The starting design was a nanobody directed against a bacterial cupin. Its residues, like those of the target, are numbered sequentially along the chain.

Target sequence: MALVLGIGTVGGEQAPPTESKGVQISPPEALDLTPWADDMKGRQLRIRKLTVEPGGVLGLHSHKDRPDASYIVEGELTEYRAGGYIRQRPAGMLGTSGKDVTHWLENKGTTPAVLIVVDVFKQP

Starting design: EVQLVESGGGLVQPGGSLRLSCAASGYTDSIFLMGWYRQAPGKGREFVAAILSDGAAFYADSVKGRFTISRDNSKNTVYLQMNSLRAEDTAVYYCAAKSYDGIDPDYWGQGTQVTVSS

Co-folded model of the target and the binder:
């Protein structure tokens, strides 16, 4: 049985999914940011394409150290955060996620959701 | 990188208790989430419990009220207190960690066996 998807952690509600399913992530294209500023050493400006299949889930994750911008190319996603936050992200939507964002998303539609994500990523 | 070491598994009678520990070492400031997953013979891995760096805790429905996840930040150690154990809790329990940079859990421990049997 698929992981039951929920919002919040209190009152017997379902745990947010901690693992992704039905998500394909392209190889990245990346620009090394080290030459641009001392505080950018080891970081990249990275662009990827994500595809979330119908019923797919992008599990709970934080943007505390990985700011991003995104664009929904097709399909739609539903975004969840703590405190009962639910937001629809249809095709054509732009978005950013700053350091305070911890969320998970799912594709409740019947077609793939495709998005472009640009982030600042710290290389291991 | 992060290394995770589980301990505390064993054999216990139904209704009994065990406490699992997962000690993290290495670059532990990068950890956003630590959690426990389990896998019984012939079954897929399933989520048990997780705790975020801010202390928020989540549980699978099957363990709510019986299991408690907690964290000791001074030791970089996460605990799973398992009470009122049942035969269906028998599994290998894995500690996992997800970094702030990761979408999925990045690091996994070796697993510790929990067996609930008369």
């Amino acid at each position: 049985m698929a992981l039951v998807l929920g919002i919040g952690t209190v009152g017997g509600e379902q745990a947010p999914p901690t693992e992704s399913k039905g998500v394909q992530i392209s190889p990245p294209e990346a620009l090394d940011l080290t030459p641009w500023a001392d505080d950018m050493k080891g970081r990249q400006l990275r662009i990827r394409k994500l595809t979330v299949e119908p019923g797919g889930v992008l599990g709970l994750h934080s943007h505390k150290d990985r700011p991003d911008a995104s664009y929904i190319v097709e399909g739609e996603l539903t975004e969840y955060r703590a405190g009962g936050y639910i937001r629809q992200r249809p095709a054509g939507m732009l978005g950013t996620s700053g350091k305070d964002v911890t969320h998970w998303l799912e594709n409740k539609g019947t077609t793939p959701a495709v998005l472009i994500v640009v982030d600042v990523f710290k290389q291991p | 990188e992060v290394q995770l070491v589980e301990s505390g598994g064993g054999l216990v009678q139904p209704g009994g208790s065990l406490r699992l520990s997962c000690a993290a070492s290495g670059y532990t400031d990068s950890i956003f989430l630590m959690g426990w997953y389990r896998q019984a013979p012939g079954k897929g891995r399933e989520f048990v419990a997780a705790i975020l760096s801010d202390g928020a805790a989540f549980y699978a429905d099957s363990v709510k009220g019986r299991f408690t996840i907690s964290r000791d930040n001074s030791k970089n150690t996460v605990y799973l207190q398992m009470n009122s154990l049942r035969a269906e809790d028998t599994a290998v329990y894995y500690c996992a960690a997800k970094s702030y940079d990761g979408i999925d859990p990045d690091y996994w421990g070796q697993g510790t066996q929990v067996t609930v049997s008369s």

The nanobody lay across two loop segments of the target. Along the first, binder Phe58 rested on Ala15 and Pro16, Leu33 and Phe47 flanked Thr18, Tyr37 hydrogen-bonded to Thr18, and Arg45 formed a salt bridge with Glu19. Along the second, binder Phe32 covered Leu60, His61 and Ser62, and Tyr100 met Ser62 and Lys64. Binder Lys98 linked the segments through hydrogen bonds to the target backbone at Thr18 and Leu60. All structures and binding outcomes described here were computed, and none was measured.

In the first trial, after Phe32Ile + Tyr59Arg, the binder was predicted to hold the target far more loosely than the starting design did. Phe32 in CDR1 had spread its ring over target Leu60, His61, Ser62 and Thr102, whereas Tyr59 in CDR2 only grazed Ala15. The variant had no reliable pose. Loss of the ring was a plausible cause, although the substitutions were not separated.

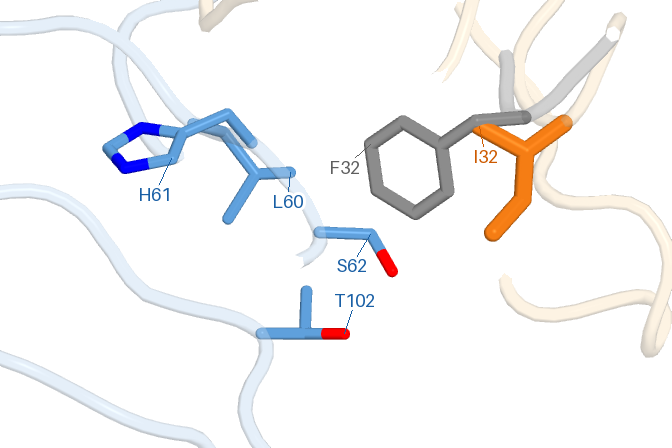
Phe32Ile overlaid on the earlier pose beside target Leu60, His61, Ser62 and Thr102, with the old side chain gray, the new one orange and target residues blue. Dashes in these pictures mark polar contacts in a single prediction; the text follows the consensus of the predictions, so the two can differ.

The predicted effect of Leu33Lys + Ala57Gly was strongly negative. Leu33 in CDR1 had packed against target Thr18, while Ala57 in CDR2 made no lasting contact. The variant could not be placed with confidence. Lysine may have brought a charge into a nonpolar contact, or glycine may have loosened the loop.

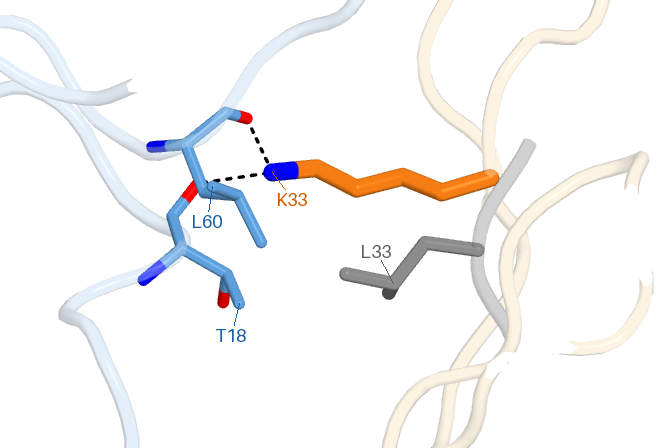
Leu33Lys near target Thr18 and Leu60.

Engineered into the starting design, Tyr27Gln + Phe58Ile + Tyr59Trp weakened predicted binding and left the pose uncertain. Tyr27 and Tyr59 had only brushed target Lys122 and Ala15, respectively, but Phe58 in CDR2 had lain against Ala15, Pro16 and Leu60. Aromatic rings stack well on proline, an interaction that isoleucine might not have replaced.

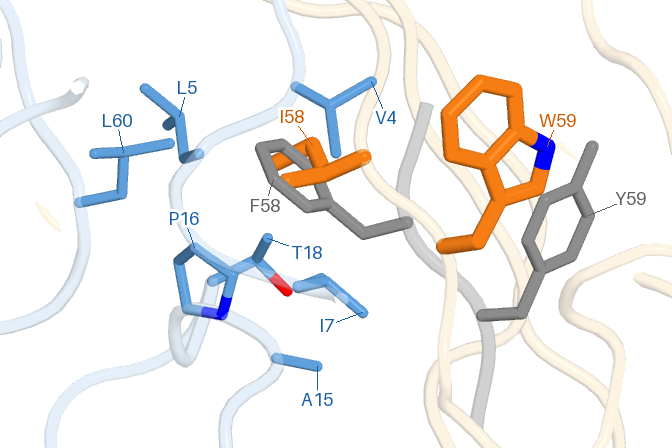
Phe58Ile + Tyr59Trp near target Ala15, Pro16 and Leu60.

After Ala57Ile, the modelled binder held on about as tightly as before. Neither side chain made steady contact with the target, so the added bulk apparently had little to act on.

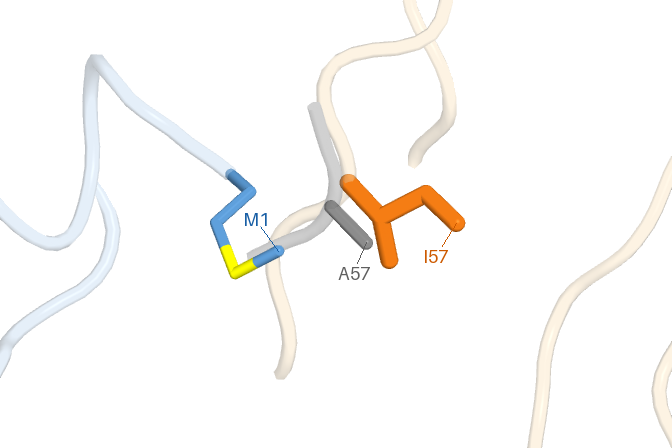
Ala57Ile with target Met1.

The effect of Phe58His + Asp101Glu on computed binding was sharply negative, and no dependable pose emerged. Histidine offered a smaller, more polar ring to the nonpolar patch at target Ala15, Pro16 and Leu60. Glutamate lengthened an acidic CDR3 side chain that had rested on target Phe121. Either could have been responsible.

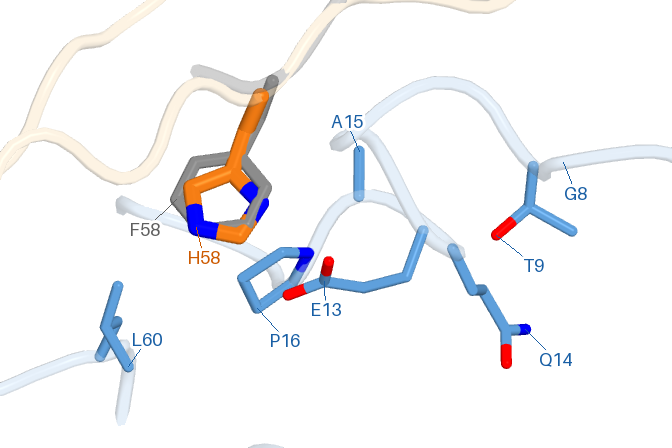
Phe58His near target Ala15, Pro16 and Leu60.

Introducing Phe58Met + Asp101Asn + Ile103Thr loosened predicted binding. The ring over target Pro16 was again removed, the residue beside target Phe121 lost its charge, and the CDR3 isoleucine that had packed on target Leu58 became smaller and more polar. Without a trustworthy pose, their contributions could not be distinguished.

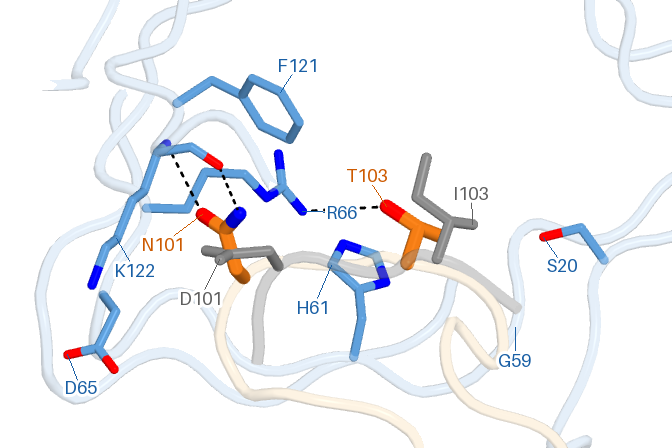
Ile103Thr + Asp101Asn near target His61, Phe121 and Lys122.

After Phe32Leu + Gly102Gln + Ile103Ser, the binder was expected to hold on far more loosely, and its placement was unresolved. Phe32 and Ile103 both gave up nonpolar surface, which had faced the target's Leu60 loop and Leu58, respectively. Binder Gly102, which had just reached target His61, gained a side chain that may have restricted CDR3.

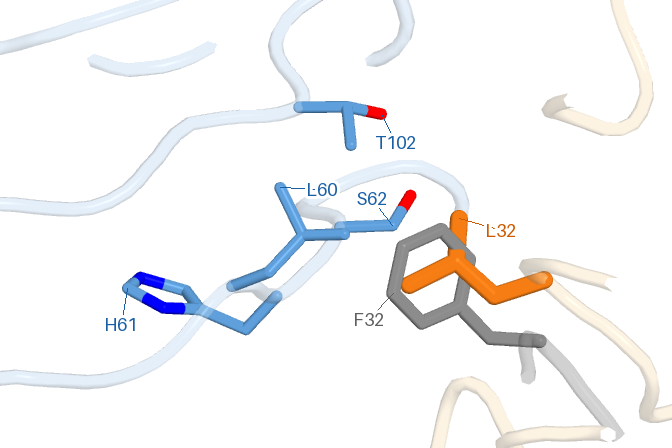
Phe32Leu beside target Leu60, His61, Ser62 and Thr102.

The predicted effect of Asp101His + Asp106Gln was positive, and this variant replaced the starting design as the best design so far. Where Asp101 had touched target Phe121, His101 packed against Lys122. Position 106, also in CDR3, had no steady contact in either form. Removing negative charge near target Asp65 may have helped, but neither substitution could be credited alone.

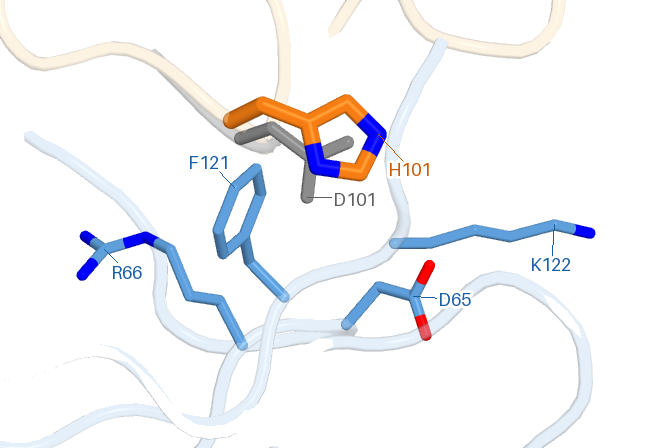
Asp101His among target Asp65, Arg66, Phe121 and Lys122.

Engineered into that design, Phe32Thr + Tyr100Trp + His101Tyr greatly weakened predicted binding. Threonine removed the ring over the target's Leu60 loop, while larger rings replaced the CDR3 residues that had met target Ser62, Lys64 and Lys122. No credible pose remained to show whether lost packing or crowding mattered more.

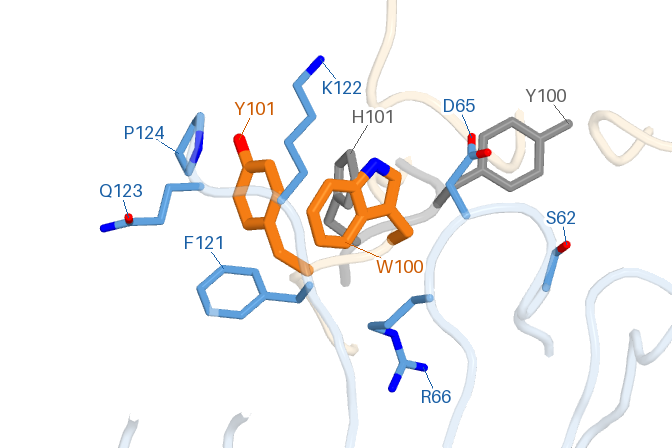
Tyr100Trp + His101Tyr near target Ser62, Asp65, Phe121 and Lys122.

After His101Asn, the binder was predicted to hold on more tightly than the best design so far, and the substitution was kept. Histidine had packed against target Lys122, whereas asparagine rested on Phe121 and hydrogen-bonded to the Lys122 backbone. A compact, neutral amide seemed well suited to reaching that main chain. The earlier loss with Asp101Asn therefore probably arose from its companion substitutions, although the background differed.

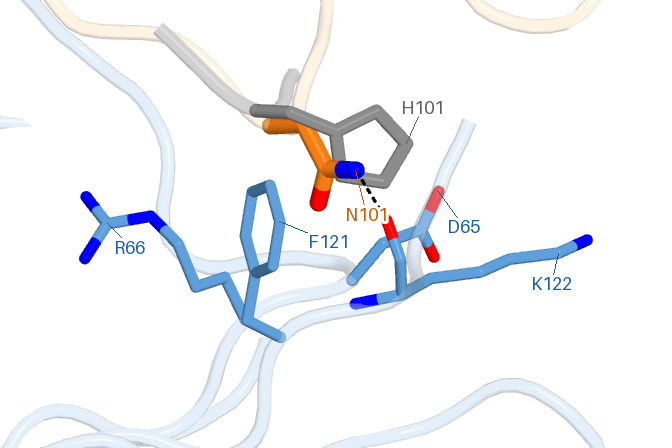
His101Asn among target Asp65, Arg66, Phe121 and Lys122.

The modelled effect of Phe58Tyr was neutral, and it was not adopted. Tyrosine retained the packing on target Ala15 and Pro16 but lost that on Leu60, suggesting that the latter contact was dispensable for this residue.

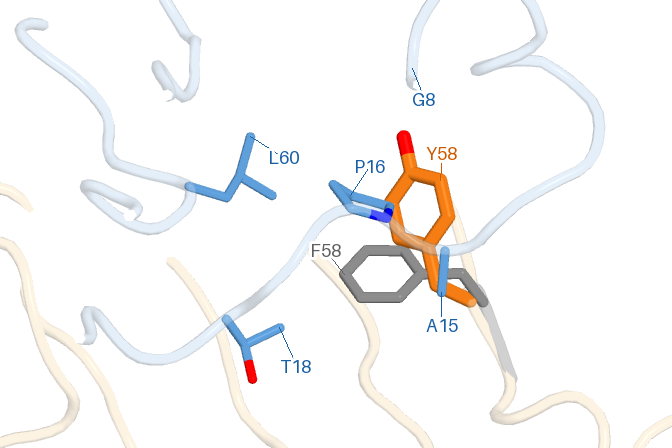
Phe58Tyr near target Ala15, Pro16 and Leu60.

Introduced together, Met34Thr + Phe58Tyr + Ser99Thr tightened predicted binding, and all three were carried forward. Tyr58 again covered target Ala15 and Pro16 without Leu60. Position 34 in CDR1 and position 99 in CDR3 had no steady target contact before or after, so the contacts did not explain the gain. Because Phe58Tyr alone had been neutral, one or both threonines may have acted indirectly, perhaps by supporting the loops.

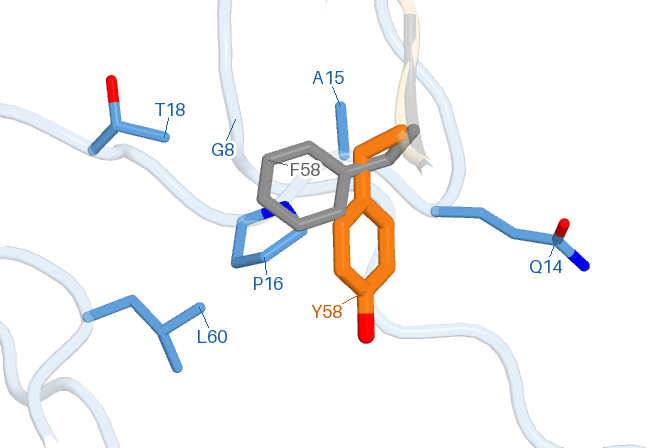
Phe58Tyr near target Gln14, Ala15, Pro16 and Leu60.

After the reversion Tyr58Phe, the binder was computed to hold on about as tightly as the best design so far, which retained its tyrosine. Phenylalanine kept target Ala15 and Pro16 and also touched Gly6. The hydroxyl thus appeared to contribute little.

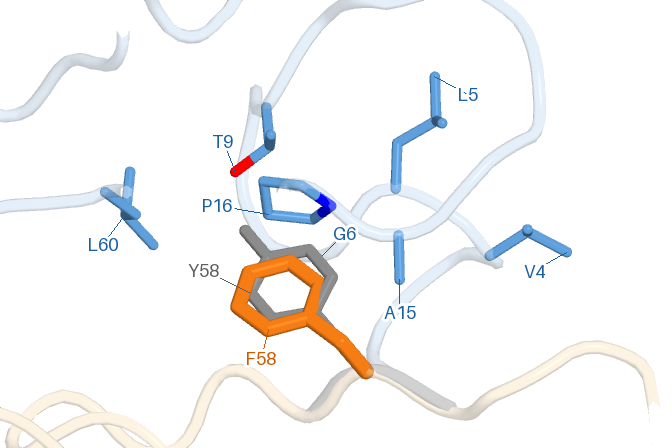
Tyr58Phe near target Gly6, Ala15 and Pro16.

The predicted effect of Ala50Trp + Tyr58Pro was strongly negative. Ala50 in CDR2 had scarcely reached target Thr18, whereas tryptophan packed on Pro16, Thr18 and Leu60 and hydrogen-bonded to the Pro16 backbone. However, binder Pro58 retained only Ala15, Phe47 moved from Thr18 to Ala15, and Leu52 lost Leu60. The new contacts may have displaced better ones, and proline may also have strained the binder backbone.

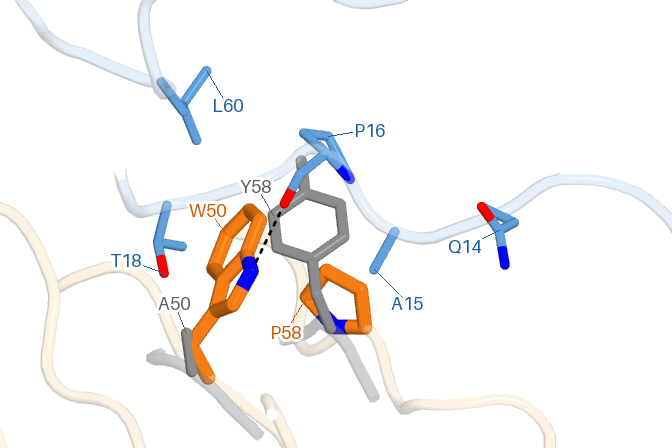
Tyr58Pro + Ala50Trp near target Ala15, Pro16, Thr18 and Leu60.

Engineered into the best design so far, Ala57Ile preserved predicted binding, as it had in the starting design, and was not retained. The position again lay clear of the target with either side chain.

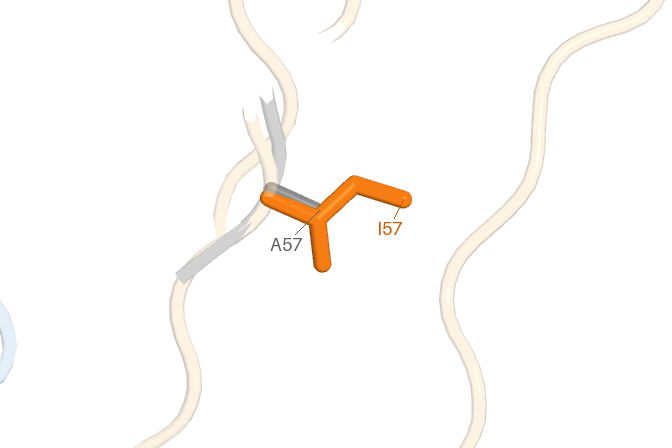
Ala57Ile, with no target residue close enough to be drawn.

After Leu52Lys + Tyr100Val, the modelled binder held on far more loosely and had no well-defined pose. Leu52 in CDR2 had made a hydrophobic contact with target Leu60, for which a charged lysine was probably a poor match. Tyr100 had extended along target Ser62, Lys64 and Asp65, a span that valine was unlikely to cover.

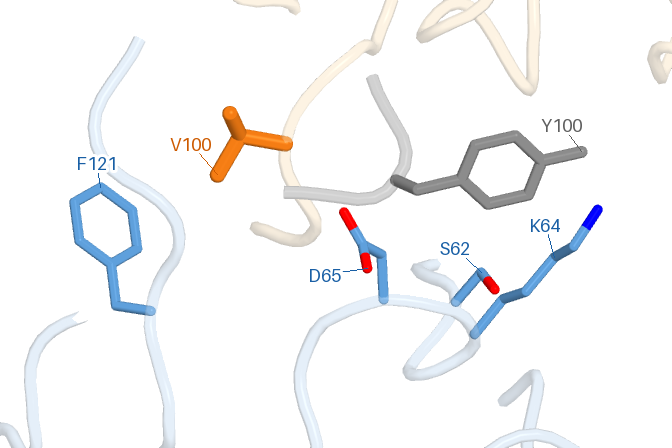
Tyr100Val overlaid on the earlier pose near target Ser62, Lys64 and Asp65.

The effect of Phe32Asn on predicted binding was severely negative. Asparagine kept target His61 and Ser62 and added a hydrogen bond to the Ser62 backbone, but lost Leu60 and Thr102. The pose shifted, so that binder Tyr27, Leu33 and Phe47 gained contacts with Pro124, Leu60 and Ala15, respectively, while Tyr37, Tyr58 and Tyr100 lost their packing on Glu19, Ala15 and Ser62. This lone substitution suggested that the broad ring helped to seat the whole binder, consistent with the earlier losses involving isoleucine, leucine and threonine here.

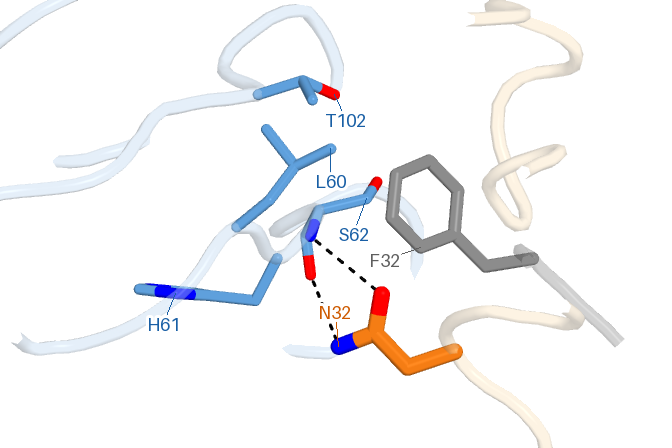
Phe32Asn beside target Leu60, His61, Ser62 and Thr102.

Introducing Ala50Leu + Gly102His greatly loosened predicted binding. Leu50 packed on target Thr18, but binder Phe47 again left Thr18 for Ala15, as it had with Trp50. Histidine, like the glycine before it, made only marginal contact with target His61. Crowding near Thr18 and lost CDR3 flexibility were both possible explanations.

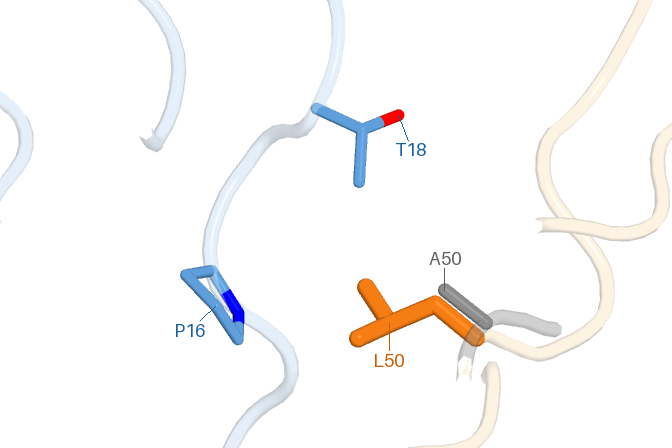
Ala50Leu near target Pro16 and Thr18.

The best design overall differed from the start by Met34Thr + Phe58Tyr + Ser99Thr + Asp101Asn + Asp106Gln. It was predicted to bind far better than the starting design, with a confidently modelled interface.

Final design: EVQLVESGGGLVQPGGSLRLSCAASGYTDSIFLTGWYRQAPGKGREFVAAILSDGAAYYADSVKGRFTISRDNSKNTVYLQMNSLRAEDTAVYYCAAKTYNGIDPQYWGQGTQVTVSS

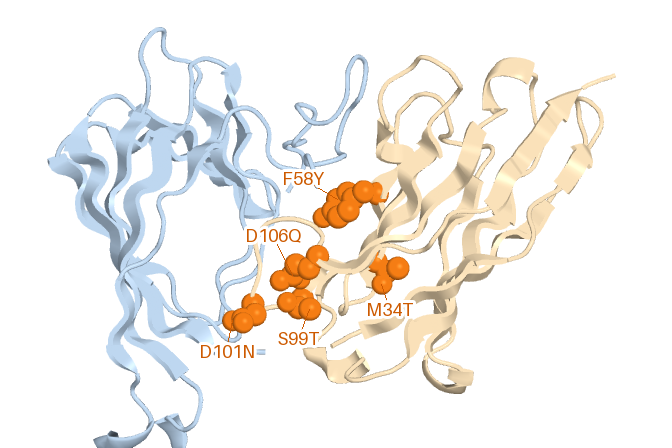
The final complex, with the target pale blue, the binder pale orange and side chains that differ from the start shown as orange spheres.

Taken together, the predictions favored a binder with phenylalanine at position 32 over the target's Leu60 loop, phenylalanine or tyrosine at 58 over Ala15 and Pro16, and a small neutral amide at 101 beside Phe121 and the Lys122 backbone. They also supported keeping Tyr100 and the nonpolar Leu33, Leu52 and Ile103, although these were only altered in combination. Binder Tyr37, Arg45, Phe47, Lys98, Asp104 and Pro105 engaged target Thr18 to Ser20 in both the starting and final designs but were never varied. Threonines at 34 and 99 and glutamine at 106 accompanied gains without steady target contacts, and position 57 accepted alanine or isoleucine. The predictions argued most directly against removing the ring at 32 and, less certainly, against placing charge on the nonpolar contacts or adding bulk at binder positions 50 and 102.